The starting design was a nanobody, numbered sequentially along its chain, modelled against a helical face of a bacterial O-methyltransferase.

Target: MARYDGKLLFKLIVDNNYKNAVEIGTSTGHSGIWIAWALSKTGGKLITFEIDERRYRQALENFKAAGLSDYVEARLGNARELVPKLKGEYDFVFSDADKNWYTNYFKVMAPKLKIGGCFTAHNISKHGGYYGTGEFLHYVESLPNFKTSVDDGGGGVSISYKTAKP

Starting design: QVQLVETGGGLVQPGGSLKLSCAASGSIDSIRYAGWYRQAPGKQRELVATMIGGILLESEDSVKGRFTISRDNAKNTVYLQMNSLKPEDTAVYYCNADFVRRSVLYYWGQGTQVTVSS

Modelled complex:
């Protein structure tokens, strides 16, 4: 992940005082460190999902080395199965795994987002996308209750703020 | 009550080395995020190198391979080892940190002058 994108996620969380975050795709924890560090400023917590056990274990080590374990609940498993089972309300989502499923993850998480919360997705391009990311961007831009923009300063991040109930 | 104190600055010839230290005082709380920033005359403050816990977060391209950020948790101290110094490294160097338990606040030191001149 480009350092620009990590700073972007950090700033989104701190500036909006987000507290209940979800990350889809922990990998080795690089984005999760930026998110969890921001949450340490707001007093929040991150739930993050990783399917690969080696990456999951490396992420746990990296969160511990960063002194951020208290702000992260990492879960090993298939996000397609686990994310729909999430209960409660959230204010920040970062989708960075399984790009064919960004629209599905959005549809599951959007009802669980607070008004003023946001859904973010990595590797989004305005001119077409990786493996269905163009479909995702078109879908979220069509919604009257979300305001979507794309920040191209790094690897491309879409930012969809929830502005109203459906 | 918590103070960050930078030491180790000074006058050095081009090609020389300095090691900056940033010690946290007035708290038993541990440094979590730490960074070195610098400000040259007439310029904006810029990031040099940052770390969180034991993990390097960022390092400015112009100092890669020459400057190394590190920490000593027992002394609650962060370091910047500066090698192969150049005149363009002349600046006031500032330490910036947050803490594990007092994570809401950022703290800045007063800075230490580094001058690279023949």
């Amino acid at each position: 992940m480009a350092r620009y994108d990590g700073k972007l996620l950090f700033k989104l969380i701190v500036d909006n005082n987000y507290k209940n975050a979800v990350e889809i795709g922990t990998s080795t924890g690089h984005s999760g460190i930026w998110i969890a560090w921001a949450l340490s400023k707001t007093g929040g917590k991150l739930i993050t999902f990783e399917i690969d056990e080696r990456r999951y274990r490396q992420a746990l080590e990296n969160f511990k080395a960063a002194g951020l374990s208290d702000y992260v609940e990492a879960r090993l498993g298939n996000a397609r199965e686990l994310v729909p089972k999430l209960k409660g309300e959230y204010d920040f989502v970062f989708s960075d795994a399984d790009k064919n499923w960004y629209t599905n993850y959005f549809k599951v998480m959007a009802p669980k987002l607070k008004i003023g919360g946001c859904f973010t997705a990595h590797n989004i391009s305005k001119h077409g996308g990786y493996y269905g990311t163009g479909e995702f961007l078109h879908y979220v831009e069509s919604l009257p209750n979300f305001k979507t923009s794309v920040d191209d300063g790094g690897g491309g991040v879409s930012i969809s703020y929830k502005t109203a109930k459906p | 009550q918590v103070q960050l104190v930078e030491t180790g600055g000074g006058l050095v010839q081009p090609g020389g080395s300095l090691k900056l230290s940033c010690a946290a005082s007035g708290s038993i709380d541990s440094i979590r995020y730490a960074g070195w920033y610098r400000q040259a005359p007439g310029k904006q403050r810029e990031l040099v190198a940052t770390m969180i816990g034991g993990i390097l977060l960022e390092s400015e391209d112009s100092v890669k391979g020459r400057f190394t950020i590190s920490r000593d948790n027992a002394k609650n101290t962060v370091y910047l080892q500066m090698n192969s110094l150049k005149p363009e490294d002349t600046a006031v160097y500032y330490c910036n940190a947050d803490f594990v338990r007092r994570s809401v606040l950022y703290y800045w030191g007063q800075g230490t002058q580094v001058t690279v001149s023949s």

The binder's CDR2 lay across target W34, W37, N62, A65, A66 and L68 and reached target R3 and K7. CDR1 and CDR3 met target W37, S40 and K41. All structures were predicted, and every effect reported came from a computed rating of the interface, not a measurement. Each design was built on, and compared with, the best design so far.

I52→S + L57→M + S59→Q changed CDR2. I52 had rested against target W37, A66 and L68, L57 against W34 and W37, and S59 had grazed R3. The predicted verdict was greatly reduced binding. No reliable complex emerged. Putting a small polar serine on a hydrophobic patch may have hurt, though no substitution was isolated.

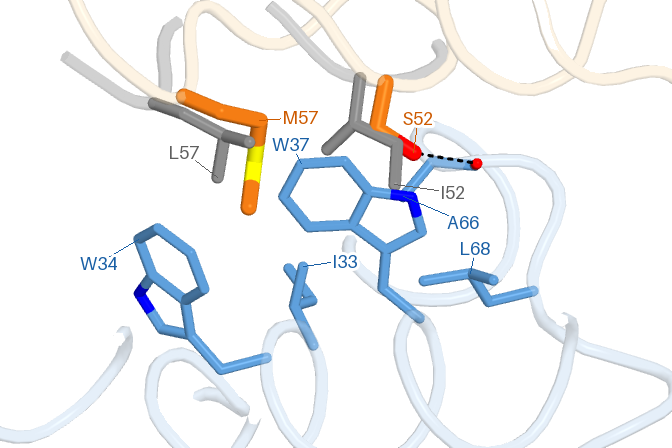
L57→M and I52→S near target W34, W37, A66 and L68, with old side chains gray, new ones orange and target residues blue. These views use one predicted model apiece and draw its polar contacts as dashes; a bond that most other predictions lack is treated as absent in the text.

D98→W replaced a CDR3 aspartate that hydrogen-bonded to target W37 and formed a salt bridge with K41. For predicted binding, it was very harmful. The model could not place the binder with confidence, probably because a bulky neutral ring cannot pair with lysine as a carboxylate does.

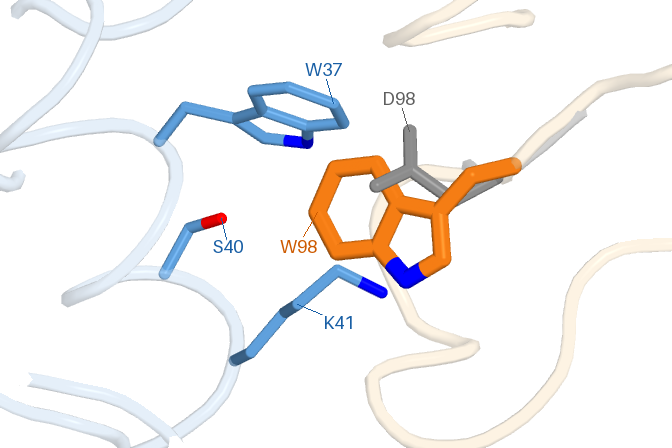
D98→W beside target W37, S40 and K41.

In R32→K + E58→Q + S103→G, R32 had hydrogen-bonded to target S40 and touched L68, E58 had paired with R3 and K7, and S103 had hydrogen-bonded to S40 and K41. Together they sharply lowered predicted affinity. The binding mode became uncertain, perhaps because several polar links were disturbed at once.

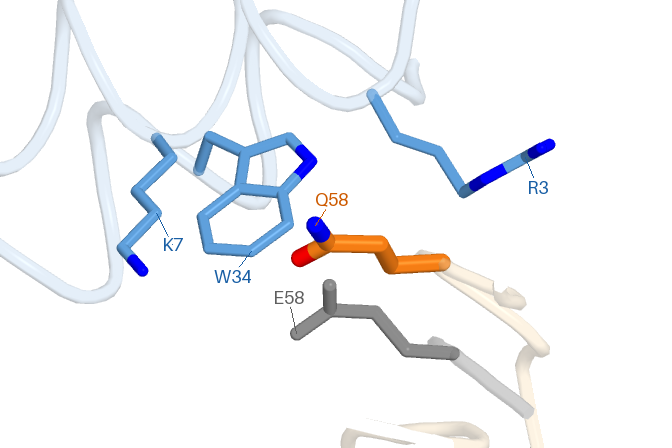
E58→Q beside target R3, K7 and W34.

R32→N changed only that CDR1 arginine, which also lay near the like charge of target K41. The computed effect was strongly unfavorable, leaving no dependable pose. Arginine's reach and hydrogen bonding apparently outweighed any repulsion.

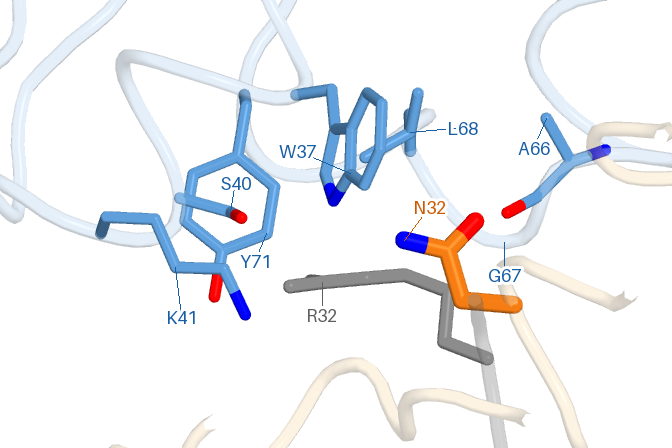
R32→N near target W37, S40, K41 and L68.

Y33→I + E58→D replaced the tyrosine against target W37 and shortened the acid serving R3 and K7. In silico, affinity fell far below the best design so far. No convincing complex formed, and either the lost ring or the shorter reach could have been responsible.

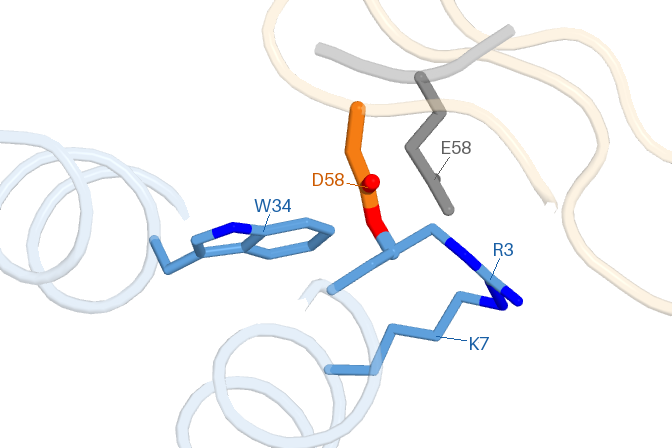
E58→D beside target R3, K7 and W34.

F99→L altered a CDR3 residue with no consistent target contact. The predicted verdict was improved binding, and it was carried forward. L99 only brushed target K41. Binder Y106 gained contact with target W37, while R32 lost target L68 and I52 lost A66. These contacts did not clearly explain the gain, though the loop may have settled differently.

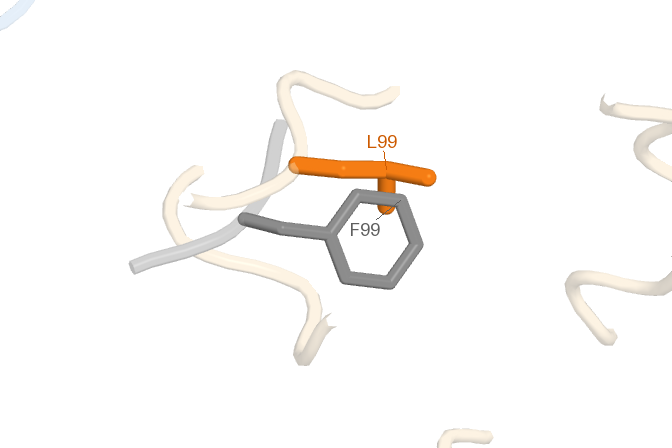
F99→L, with no target residue close enough to be drawn.

I52→L reshaped the side chain then touching target W37 and L68. For predicted binding, it was harmful and was set aside. L52 kept W37 but traded L68 for A66, and binder E58 came off target W34. The different branching may have shifted how CDR2 sat.

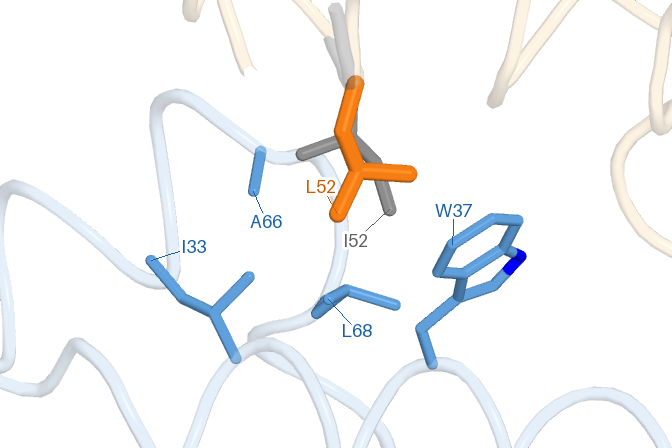
I52→L among target I33, W37, A66 and L68.

I52→L + I55→Y combined that substitution with one at I55, which had lain against target N62, A65 and A66. The pair raised predicted affinity, and both were kept. Y55 retained those contacts, added target I33 and hydrogen-bonded to H30, while L52 touched W37, A66 and L68. Framework L47 reached target R3, although E58 lost its salt bridge to K7. Since I52→L alone had fared worse, the gain probably came from tyrosine's larger surface and hydroxyl.

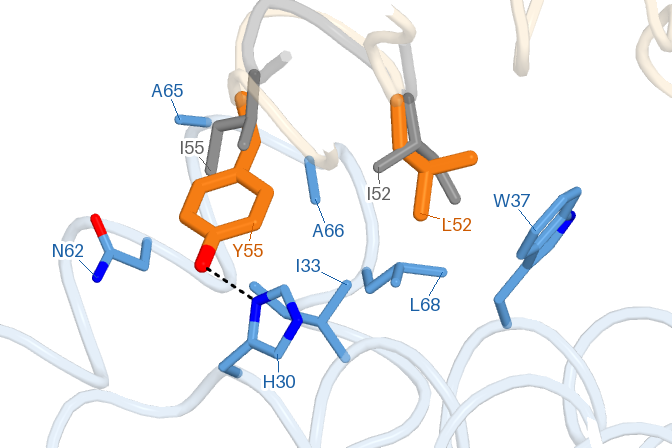
I55→Y and I52→L near target H30, I33, W37, N62, A65 and A66.

Y55→G + L57→D + D98→K replaced that tyrosine, the leucine on target W34 and the acid paired with K41. The computed effect was strongly unfavorable, with no trustworthy placement. Lost packing, a charge against tryptophan and lysine facing lysine were all plausible causes.

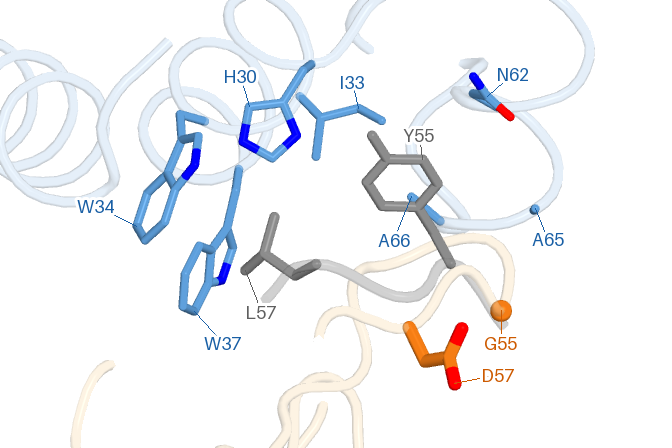
Y55→G and L57→D, laid onto the earlier design's pose, near target H30, I33, W34 and W37.

R32→Y + Y55→I changed the hydrogen-bond partners of target S40 and H30. In silico, affinity declined steeply, and the pose became uncertain. Earlier designs had docked with I55, so suspicion fell more on losing R32, though the two were not separated.

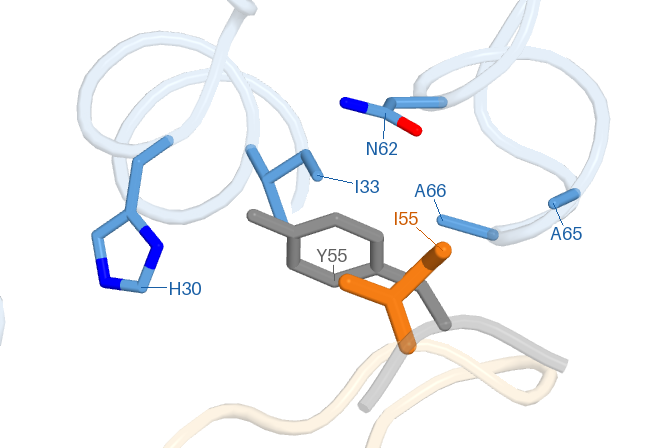
Y55→I near target H30, I33, N62, A65 and A66.

S59→W + D98→E + V104→G lengthened the acid paired with target K41 and changed two residues without stable target contacts. The predicted verdict was improved binding, and all three were carried forward. E98 kept the salt bridge, W59 grazed target R3 and G104 grazed K41. Binder E58 regained target K7 and framework E60 paired with R3, although R32 again approached K41. Better charge pairing may have helped, but no single substitution could be credited.

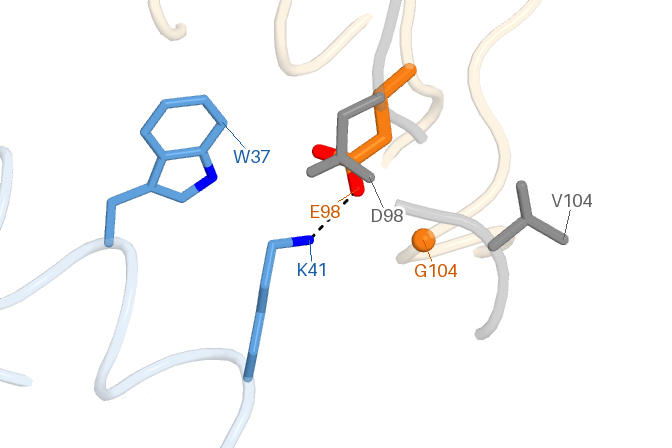
D98→E and V104→G near target W37 and K41.

E98→D + L105→P shortened that acid again and replaced a leucine with no lasting target contact. For predicted binding, this was harmful. D98 still paired with target K41 and P105 stayed clear, but binder S103 lost its hydrogen bond to K41. Either the shorter acid or proline's rigidity may have shifted CDR3.

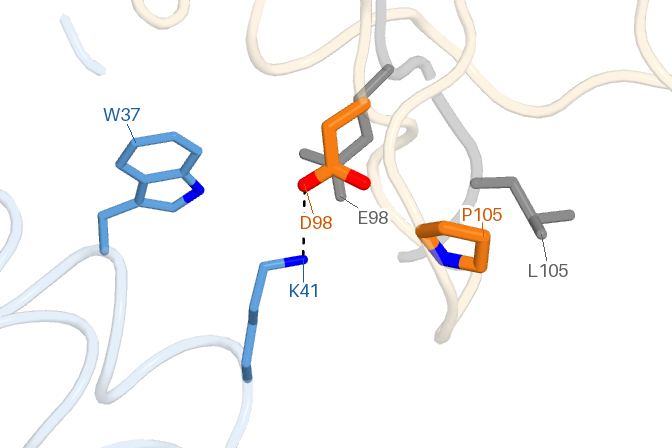
E98→D and L105→P near target W37 and K41.

Y55→F + Y106→D removed the hydroxyl bonded to target H30 and a ring that skimmed W37 and K41. This greatly lowered predicted affinity. F55 preserved the packing but lacked the hydrogen bond, and D106 made no steady contact. The hydroxyl may have mattered, but so may Y106.

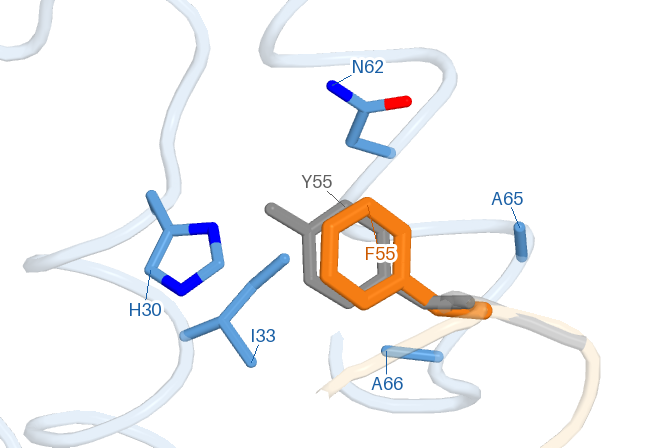
Y55→F near target H30, I33, N62, A65 and A66.

G54→I added a side chain where the binder's backbone hydrogen-bonded to that of target A65. The computed effect was unfavorable. I54 kept the bond and added contact with A65, so the contacts did not explain the decline. The turn may have needed glycine's flexibility.

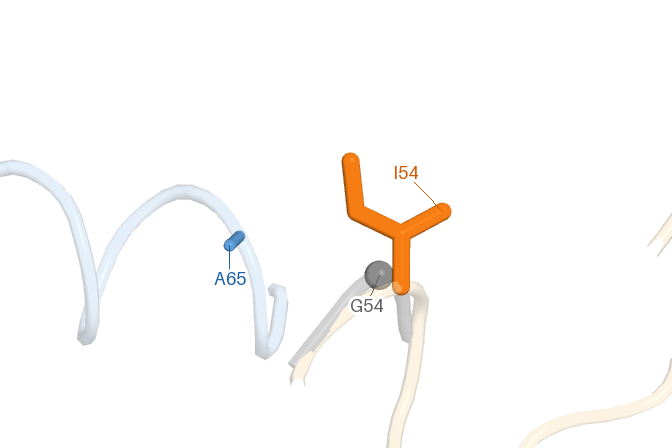
G54→I beside target A65.

L52→A + G53→L trimmed the leucine on target W37 and A66 and enlarged a glycine that skirted A65 and A66. In silico, affinity dropped far below the best design so far. No credible complex remained, possibly because of a cavity at position 52 or crowding at 53.

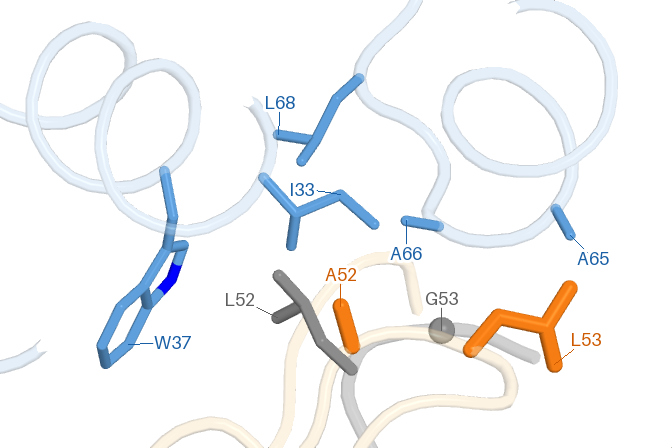
L52→A and G53→L near target W37, A65, A66 and L68.

E58→F replaced the acid that paired with target R3 and K7 and lay against W34. The predicted verdict was reduced binding. F58 touched only R3, and binder E60 lost its salt bridge there too. This basic patch seemed to prefer negative charge to an aromatic ring.

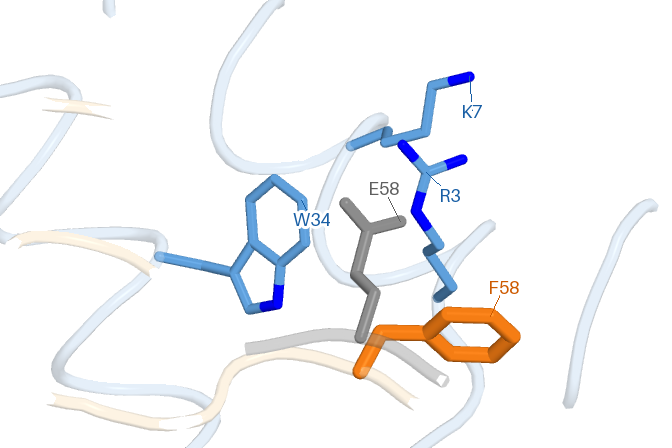
E58→F beside target R3, K7 and W34.

G54→Y + Y55→S + L57→P changed the glycine bonded to target A65, the tyrosine reaching H30 and the leucine on W34 and W37. For predicted binding, this was very harmful. The binder found no well-defined position, plausibly through lost packing and a distorted CDR2 backbone.

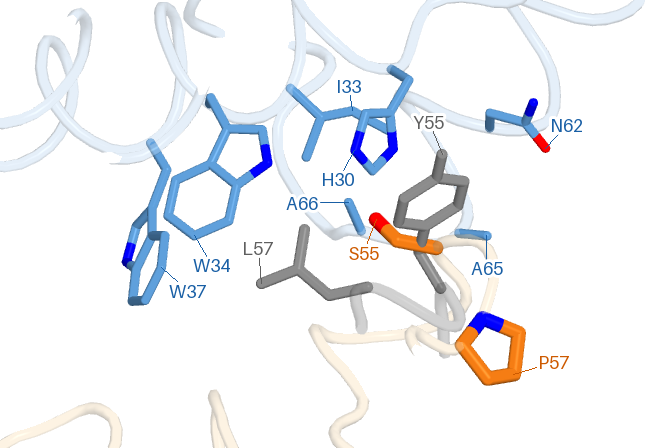
Y55→S and L57→P, laid onto the earlier design's pose, near target H30, I33, W34 and W37.

G54→S + Y55→I + S103→P altered the hydrogen-bond partners of target A65, H30 and K41. They sharply lowered predicted affinity and left the complex unresolved. Lost side-chain hydrogen bonds or stiffer loops could each have contributed.

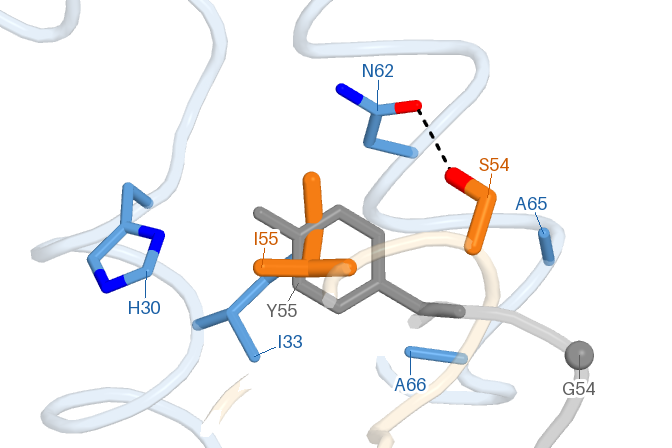
Y55→I and G54→S near target H30, I33, N62, A65 and A66.

The best design overall carried I52→L + I55→Y + S59→W + D98→E + F99→L + V104→G. Its interface was modelled with confidence, and its predicted binding was far better than the starting design's.

Final design: QVQLVETGGGLVQPGGSLKLSCAASGSIDSIRYAGWYRQAPGKQRELVATMLGGYLLEWEDSVKGRFTISRDNAKNTVYLQMNSLKPEDTAVYYCNAELVRRSGLYYWGQGTQVTVSS

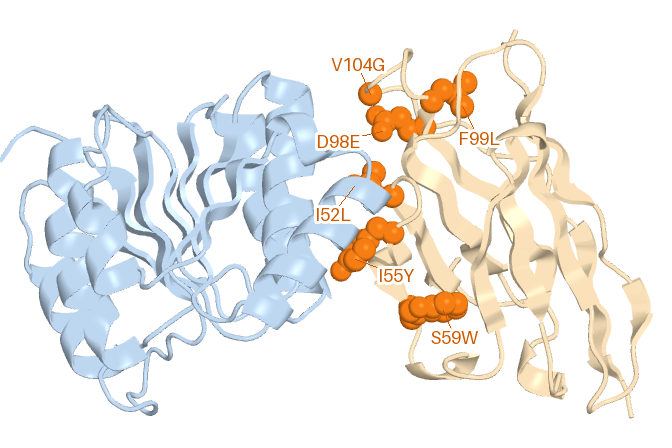
The whole final complex, with the target pale blue, the binder pale orange and side chains that differ from the start as orange spheres.

The predictions favored a hydrophobic center flanked by acids. Binder Y33, L52 and L57 covered target W37 and its neighbors W34 and A66, though leucine at 52 paid off only alongside Y55. That tyrosine spanned target I33, N62, A65 and A66 and hydrogen-bonded to H30. Binder E58 and E60 met the target's basic R3 and K7, while an acid at 98, with S103, held K41. Arginine was favored at binder position 32 for reaching target S40, glycine at 54, and leucine over phenylalanine at 99. The predictions argued against shortening R32, swapping the acids at 58 or 98 for aromatics, and enlarging G54. Less certainly, because these came only in combinations, they disfavored small or polar residues at 52 and 57, replacing Y55, and proline in the contacting loops.